Q: The target is a bacterial RidA family protein, with this sequence: MVGEGRVLFVAGQIGWEPDGSWKKLDLVGQFGQALDNVVQVVRAAGGGPEHLASLTIYVTDIEAYRRDHRAVGAVYRAIMGKHFPAMALVAVSALVEPRALVEIQGYALL

The starting minibinder is: GDAEVVEVQLFDEDGNLVATADLEKDVYVSSPIEEGKYTVKIIDEDGNIREKEVDLSDLDADSDEDADFMPFSLLLDQAQ

Here is the predicted structure of the unmutated complex.
């Protein structure tokens, strides 16, 4: 068995502000906000980024991701520090919210 | 070379595949990544494979290169 404790299921988060407004419009900004939204769900449950066991990242513009991947990485590092859980990033044709460029879902073990 | 890179793979010191960037299907996956030494395999559209070693032994360094580290960024840097 690879891990014990309470499993926290973090529903997919898009890059809007916590109140649902949009301040970050490009992929890098939306990625940072989406990831921060995931981490805040974990914090509300009493954890931190170190408790994330996996992340799944959906992007709608893979060429933008490839172009800006270093800036995405810098934003990731600022939020997650040195924590690199199991991850997948995949391109999708669309997300339900038309303005969303990225959606991140995760699982934490508390 | 002239051939386009189609896949980049990351292997740990024990030879386990720990990350892959499939540039044709746009699928990027990674196991948890820790500090250590890794081998990168860079695969082009003709099936040629280049190998190189990368050292992730100090992720706390203040270098600008380490400040933007993320597993998929490492793989994408190798494809360029």

A: Structures and binding effects here are all model predictions, so experiments might show something different.

Q: Is predicted binding enhanced by the design with Asp26Tyr, Ser31Gly and Leu59Glu?

A: No, it is diminished. On the binder's third strand, Asp26 makes a salt bridge with target Arg66 and a backbone hydrogen bond with target Ala91. Tyrosine gives up both, though it hydrogen-bonds to target Glu63. In the binder's loops, Gly31 remains marginal and Glu59 loses leucine's hold on target Phe84. Losing a charge pair and a hydrophobic contact could both matter. The starting design remains the reference.

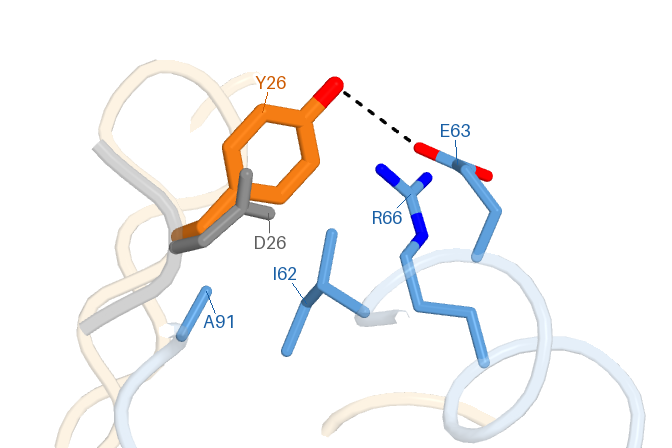
Asp26Tyr beside target Ile62, Glu63, Arg66 and Ala91, with the old side chain gray, the new one orange and target residues blue. Here and below, any dashes link polar atoms that lie close in one sampled model; the text goes by what most predictions agree on, which may be fewer bonds.

Q: Do Leu23Phe, Asp26Asn and Ser73Phe leave binding intact?

A: No, they are predicted to impair it. Binder Phe23 meets target Arg66 much as leucine does, but neutral Asn26 reduces the salt bridge to a hydrogen bond and loses the backbone link to target Ala91. In the binder's second helix, Phe73 replaces serine's hydrogen bonds to target His69 with packing. The lost polar contacts are plausible causes.

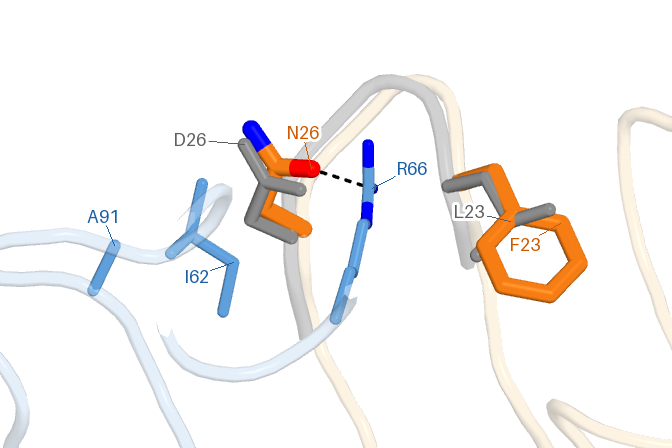
Asp26Asn and Leu23Phe with target Ile62, Arg66 and Ala91.

Q: Which direction does binding move with Val27Leu?

A: Nowhere; the prediction stays flat. The binder's strand residue Val27 rests against target Val90, while leucine only grazes Val90 and Leu89. That contact apparently tolerates some loosening, and the reference keeps valine.

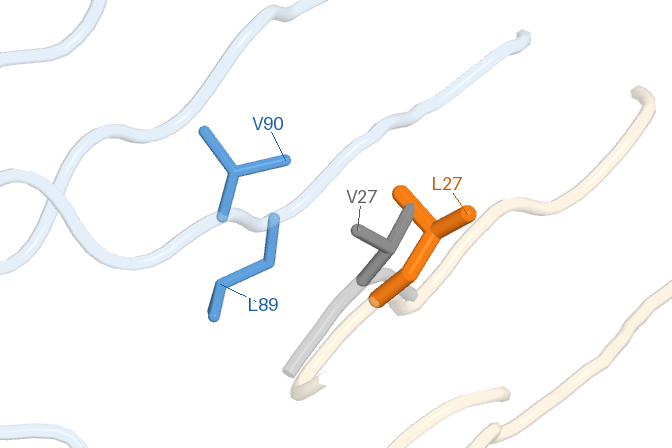
Val27Leu next to target Leu89 and Val90.

Q: Any binding penalty from Asp68Phe, Met70Leu and Ser73Phe?

A: Yes, a penalty is predicted. Phe68, in the binder's first helix, forfeits aspartate's salt bridge with target Arg70. The binder's loop residue Met70 reaches target Gly73, Tyr76 and Met87, whereas leucine meets Tyr76 and Phe84. Binder Phe73 again sacrifices the hydrogen bonds to target His69. Its presence in another weaker prediction makes it suspect, without isolating it.

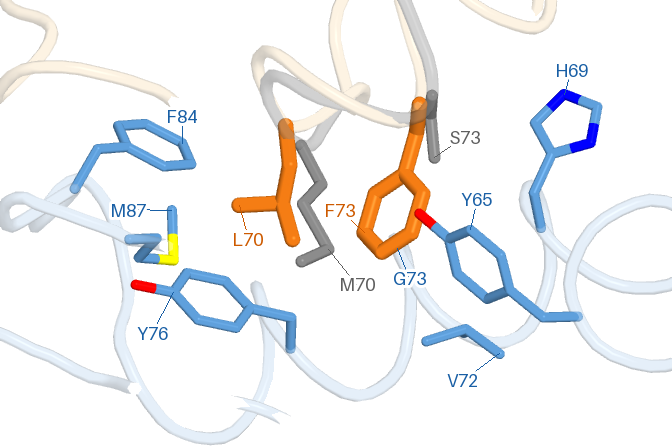
Met70Leu and Ser73Phe among target Tyr65, His69, Val72, Gly73, Tyr76, Phe84 and Met87.

Q: Does Phe72Gln enhance binding?

A: No, predicted binding is essentially unaltered. Phe72, in the binder's second helix, covers target Met87, Ala88 and Leu89, which glutamine merely brushes. New contacts from binder Ile33 to target Phe84 and binder Met70 to target Phe31 may compensate. Phenylalanine stays in the reference.

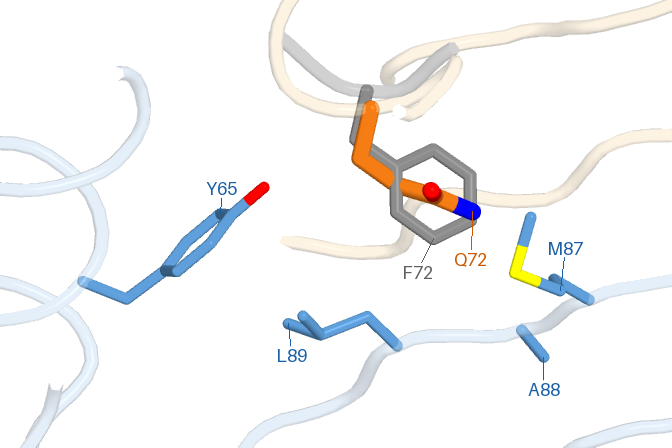
Phe72Gln facing target Tyr65, Met87, Ala88 and Leu89.

Q: Does binding stay intact with Pro32Ser and Phe69Ile?

A: Yes, it is essentially untouched in the model. Both are binder loop positions. Ser32 keeps proline's contact with target Pro85 and exchanges Ala86 for Met1. Ile69 leaves target Phe84, while binder Glu35 gains a salt bridge with target Lys82. Gains and losses may cancel, and neither substitution is kept.

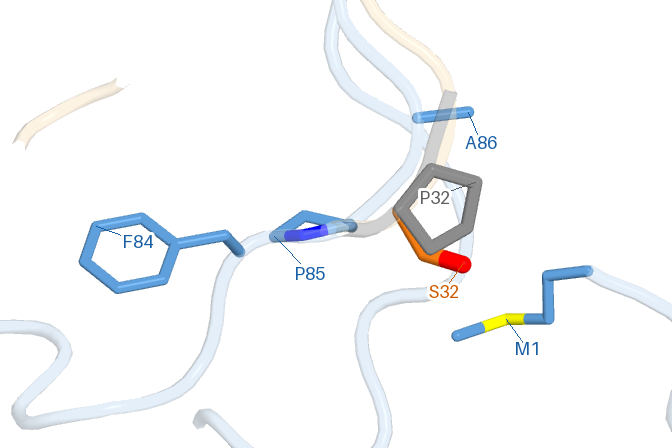
Pro32Ser near target Met1, Phe84, Pro85 and Ala86.

Q: Which way does Ser31Pro move binding?

A: Sharply downward in the prediction, with no reliable placement of the binder. Binder Ser31 only skims target Pro85 and Ala86, but it lies between Ser30 and Ile33, whose backbones hydrogen-bond to target Met87 and Phe84. Proline restricts the backbone and lacks an amide hydrogen, so it may disrupt that pairing.

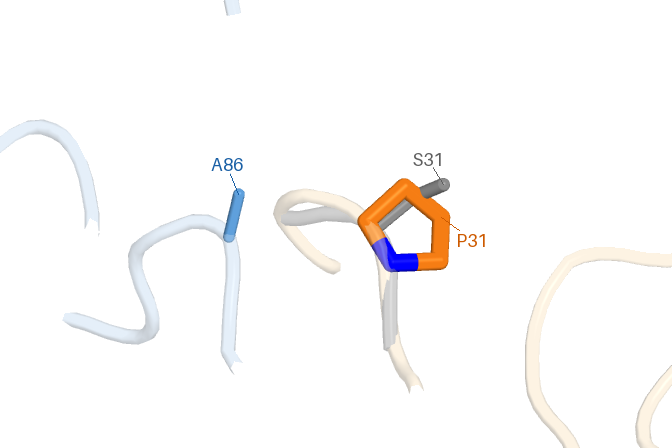
Ser31Pro beside target Ala86.

Q: Is there a binding penalty from Asp26Leu and Tyr28Asp?

A: Yes, a large predicted one, and the binder's position is again too uncertain to read new contacts. In the reference strand, Asp26 and Tyr28 both engage target Arg66, and the tyrosine also lies against target Ile62 and Leu89. Leucine cannot form a salt bridge, and aspartate would bring charge to a hydrophobic patch. Either could be responsible.

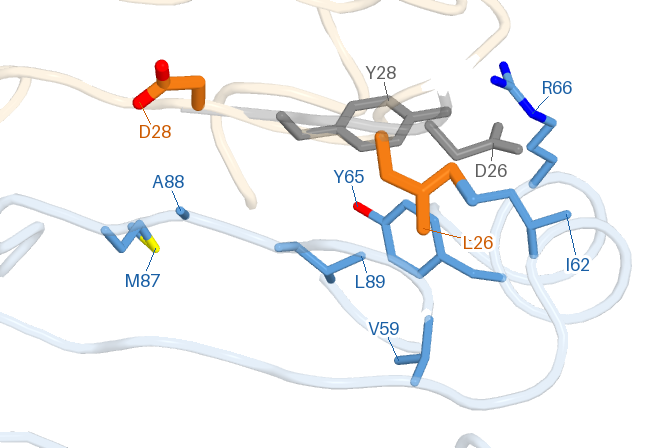
Asp26Leu and Tyr28Asp with target Val59, Ile62, Tyr65, Arg66, Met87, Ala88 and Leu89.

Q: Is binding enhanced by Phe69Trp and Asp77Tyr?

A: No, the prediction is about the same. Binder Trp69 has only glancing contact with target Phe84. In the second helix, Tyr77 drops aspartate's hydrogen bond to target His69 and salt bridge with target Arg70. The salt bridge from binder Glu35 to target Lys82 reappears and may offset this. The reference is unchanged.

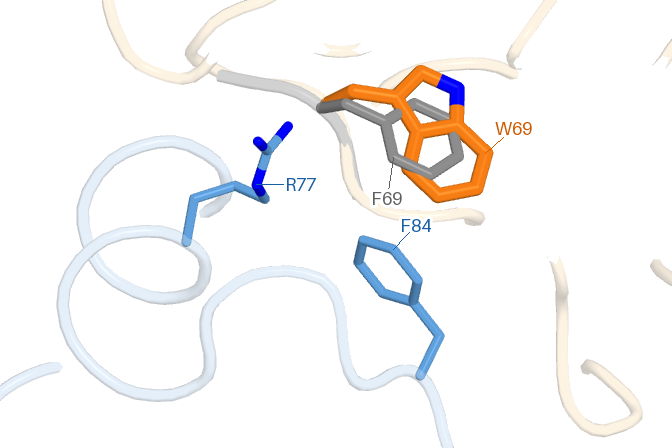
Phe69Trp near target Arg77 and Phe84.

Q: Does Met70Trp leave binding intact?

A: Yes, and it greatly improves predicted binding. From the binder's loop, tryptophan keeps methionine's contacts with target Gly73, Tyr76 and Met87 and extends to Phe31, Ile57, Tyr65, Val72, Phe84 and Leu89. Its broad ring appears to fill a hydrophobic pocket that methionine and leucine occupy only partly. The backbone of neighboring binder Phe69 also gains a hydrogen bond to target Arg77. This design becomes the reference.

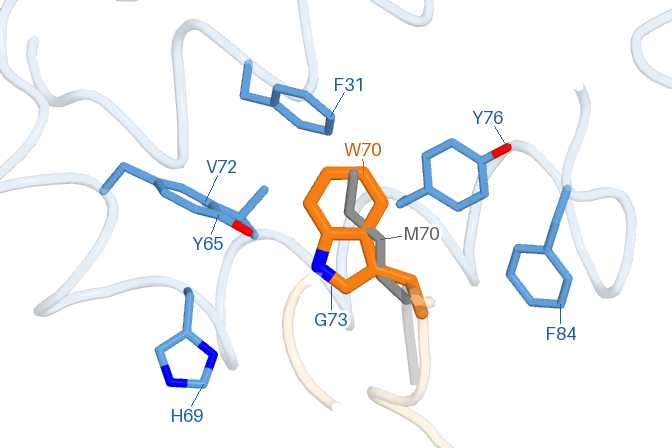
Met70Trp amid target Phe31, Tyr65, His69, Val72, Gly73, Tyr76 and Phe84.

Q: Where does binding go with Phe69Leu?

A: Downward, by prediction. Binder Leu69 still touches target Phe84, but its backbone hydrogen bond to target Arg77 disappears, as does the contact of binder Ile33 with target Phe84. With Trp70 in place, phenylalanine may help position this loop, a role not evident in the earlier designs with isoleucine or tryptophan at 69.

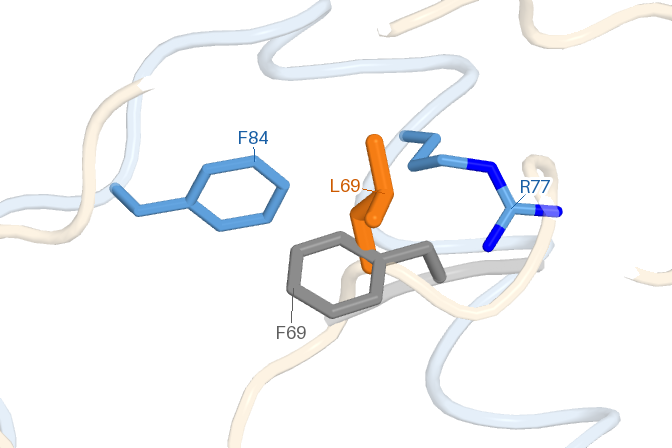
Phe69Leu with target Arg77 and Phe84.

Q: Any binding penalty from Phe69Arg?

A: Yes, the model shows a penalty. Binder Arg69 loses the contact with target Phe84 and brings a positive charge close to target Arg70. The backbone hydrogen bonds from binder positions 66 and 69 to target Arg77 also vanish. Repulsion probably adds to the cost of removing the ring, so Phe69 stays.

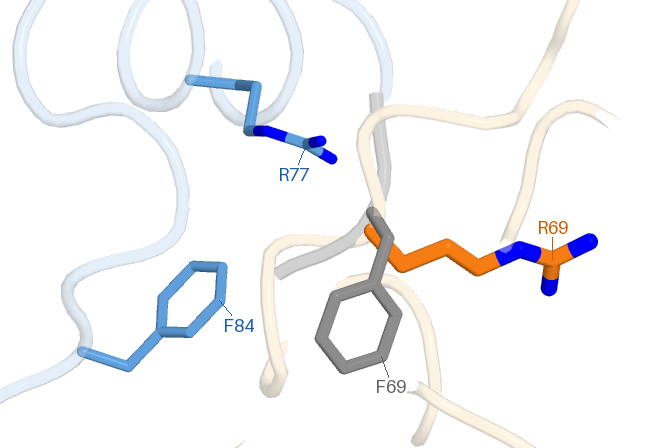
Phe69Arg with target Arg77 and Phe84.

Q: Do Pro71Phe and Phe72Val enhance binding?

A: No, predicted binding is greatly diminished. Early in the binder's second helix, Pro71 sits against target Phe84 and Met87, and Phe72 against Met87, Ala88 and Leu89. Neither replacement keeps a consistent contact, and the nearby backbone bonds to target Arg77 are lost. The pair may reshape the segment carrying binder Trp70.

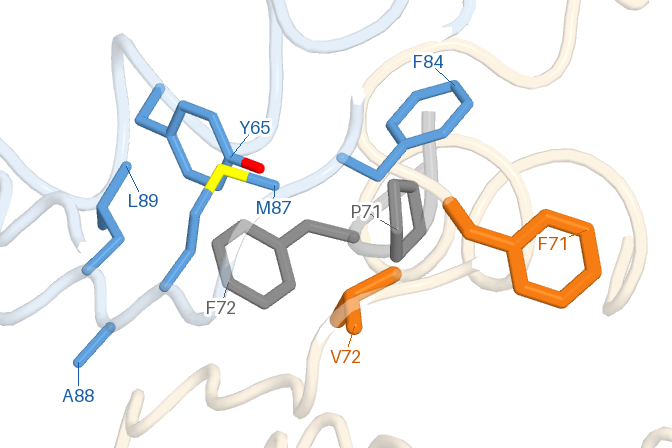
Phe72Val and Pro71Phe with target Tyr65, Phe84, Met87, Ala88 and Leu89.

Q: Is binding left intact by Ile33Tyr and Asp68Tyr?

A: No, it is impaired in the prediction. Binder Tyr33 still meets target Phe84 but lacks isoleucine's backbone hydrogen bond to it. Binder Tyr68 loses aspartate's contacts with target Arg70 and Ala74, and the neighboring backbone bonds to target Arg77 disappear. As with phenylalanine, a ring at 68 may fit poorly, though neither appears alone.

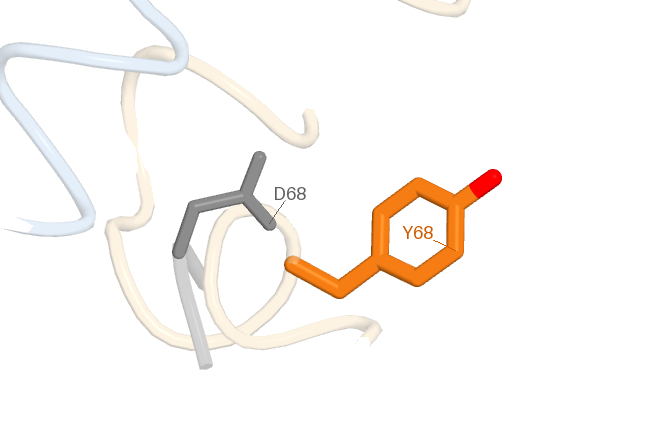
Asp68Tyr, with the old binder laid onto the new pose and no target residue close enough to draw.

Q: Which direction does binding take with Asp66Asn and Asp68Ala?

A: Upward, according to the model. In the binder's first helix, Asn66 preserves the backbone hydrogen bond to target Arg77, and Ala68 remains against target Ala74. Asp68 has no salt bridge in the current reference, so removing its charge may cost little, and alanine favors helices. The contacts do not clearly explain the gain. Both substitutions enter the reference.

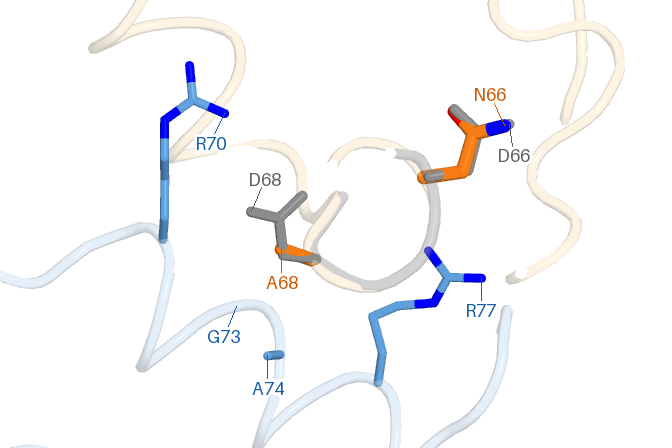
Asp68Ala and Asp66Asn along target Arg70, Gly73, Ala74 and Arg77.

Q: Do Val29Phe, Phe72Leu and Asp77Ser carry a binding penalty?

A: Yes, a large one is predicted. Phe29, on the binder's strand, meets target Ala88 just as valine does. Binder Leu72 retains target Leu89 but loses Met87 and Ala88, and binder Ser77 cannot keep the salt bridge with target Arg70. Binder Trp70 also slips away from target Leu89, suggesting that these substitutions together loosen the fit around the pocket.

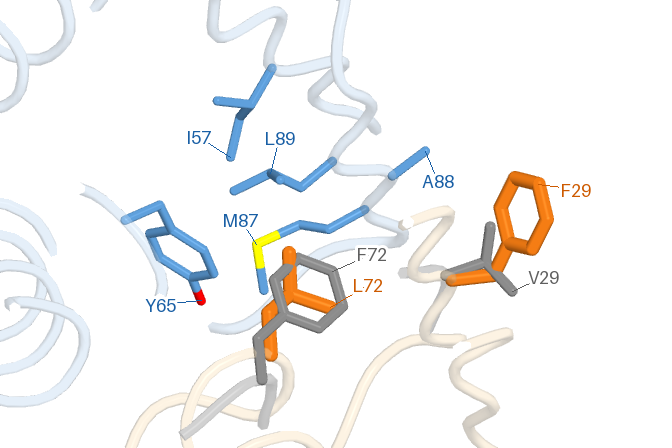
Phe72Leu and Val29Phe with target Ile57, Tyr65, Met87, Ala88 and Leu89.

Q: Is binding enhanced by Pro32Ala, Ile33Phe and Leu74Phe?

A: Yes, predicted binding is enhanced. In the binder's loop, Ala32 keeps target Met1 and Pro85 but releases Ala86. Binder Phe33 keeps both the backbone hydrogen bond and the packing with target Phe84, unlike the earlier tyrosine, which loses the bond. Position 74, in the second helix, stays clear of the target with either side chain. The contacts leave the gain unexplained, and all three substitutions join the reference.

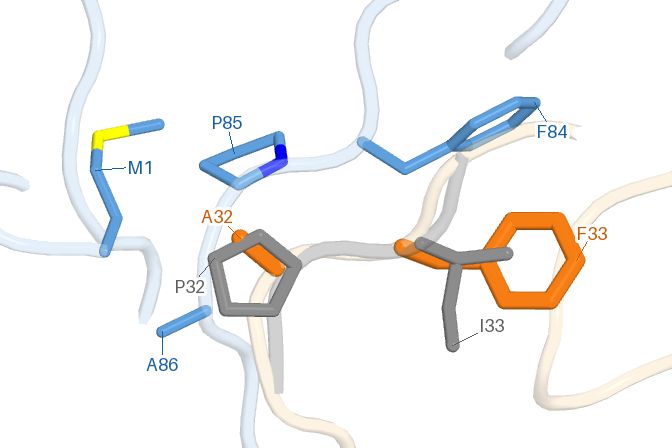
Pro32Ala and Ile33Phe beside target Met1, Phe84, Pro85 and Ala86.

Q: Do Val27Ala, Ala67Leu and Phe72Ile leave binding intact?

A: No, they severely impair it in the prediction. Binder Ala27 has only a faint contact with target Val90, and Leu67, in the first helix, stays as peripheral as alanine. Binder Ile72 loses target Ala88 and the backbone hydrogen bond to target Tyr65, while binder Pro71 leaves target Met87. Phe72 may matter more alongside Trp70 than the glutamine design suggests, but its later replacements all come with other substitutions.

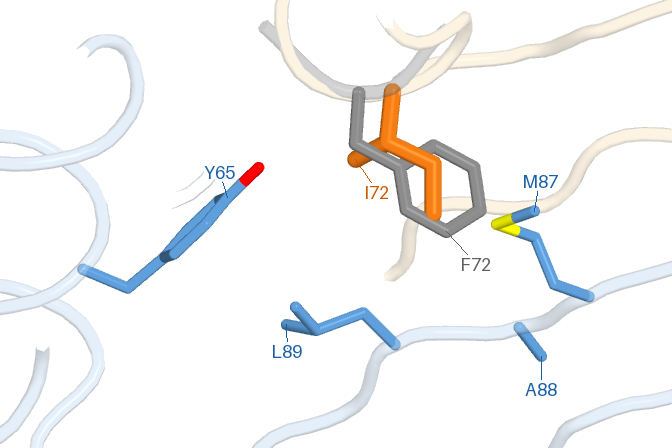
Phe72Ile facing target Tyr65, Met87, Ala88 and Leu89.

Q: Which design is best overall?

A: The one combining Pro32Ala, Ile33Phe, Asp66Asn, Asp68Ala, Met70Trp and Leu74Phe. Its modelled interface is confident, and its predicted binding is far better than at the start.

Its sequence is: GDAEVVEVQLFDEDGNLVATADLEKDVYVSSAFEEGKYTVKIIDEDGNIREKEVDLSDLDADSDENAAFWPFSFLLDQAQ

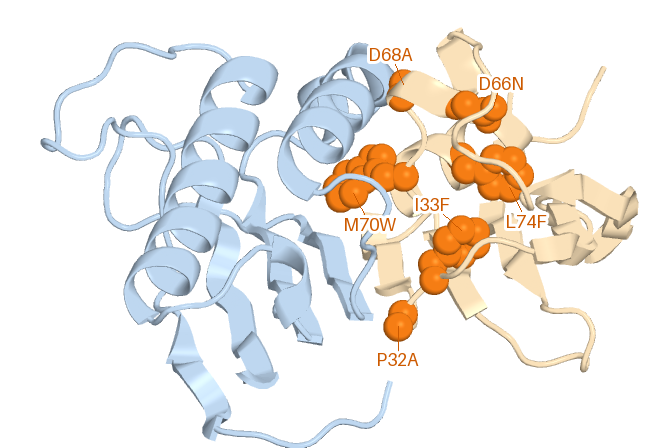
The whole final complex, with the target pale blue, the binder pale orange and side chains that differ from the start as orange spheres.

Q: What does this target want from a binder?

A: The predictions most clearly favor tryptophan at binder position 70, filling the hydrophobic pocket around target Phe31, Tyr65, Tyr76, Phe84 and Met87. Beside it, they favor Phe69 against target Phe84 and, less certainly, Pro71 and Phe72 over target Met87.

The preferred models also pair the binder's backbone at 28, 30 and 33 with target Leu89, Met87 and Phe84, with Tyr28 and Phe33 adding aromatic contacts. Acidic binder residues meet the target's positive charges: Asp26 with Arg66, Glu35 and Asp60 with Lys82, and Asp77 with Arg70, although Asp77 is replaced in one design without a net predicted cost. Small side chains appear to suit binder positions 68, against target Ala74, and 73, where serine hydrogen-bonds to target His69.

In the binder, the predictions argue against proline at 31 and, with Trp70 present, leucine or arginine at 69. On the weaker evidence of combined substitutions, they also disfavor removing the charge at 26, aspartate at 28, aromatic rings at 68, 71 or 73, and branched aliphatic side chains at 72.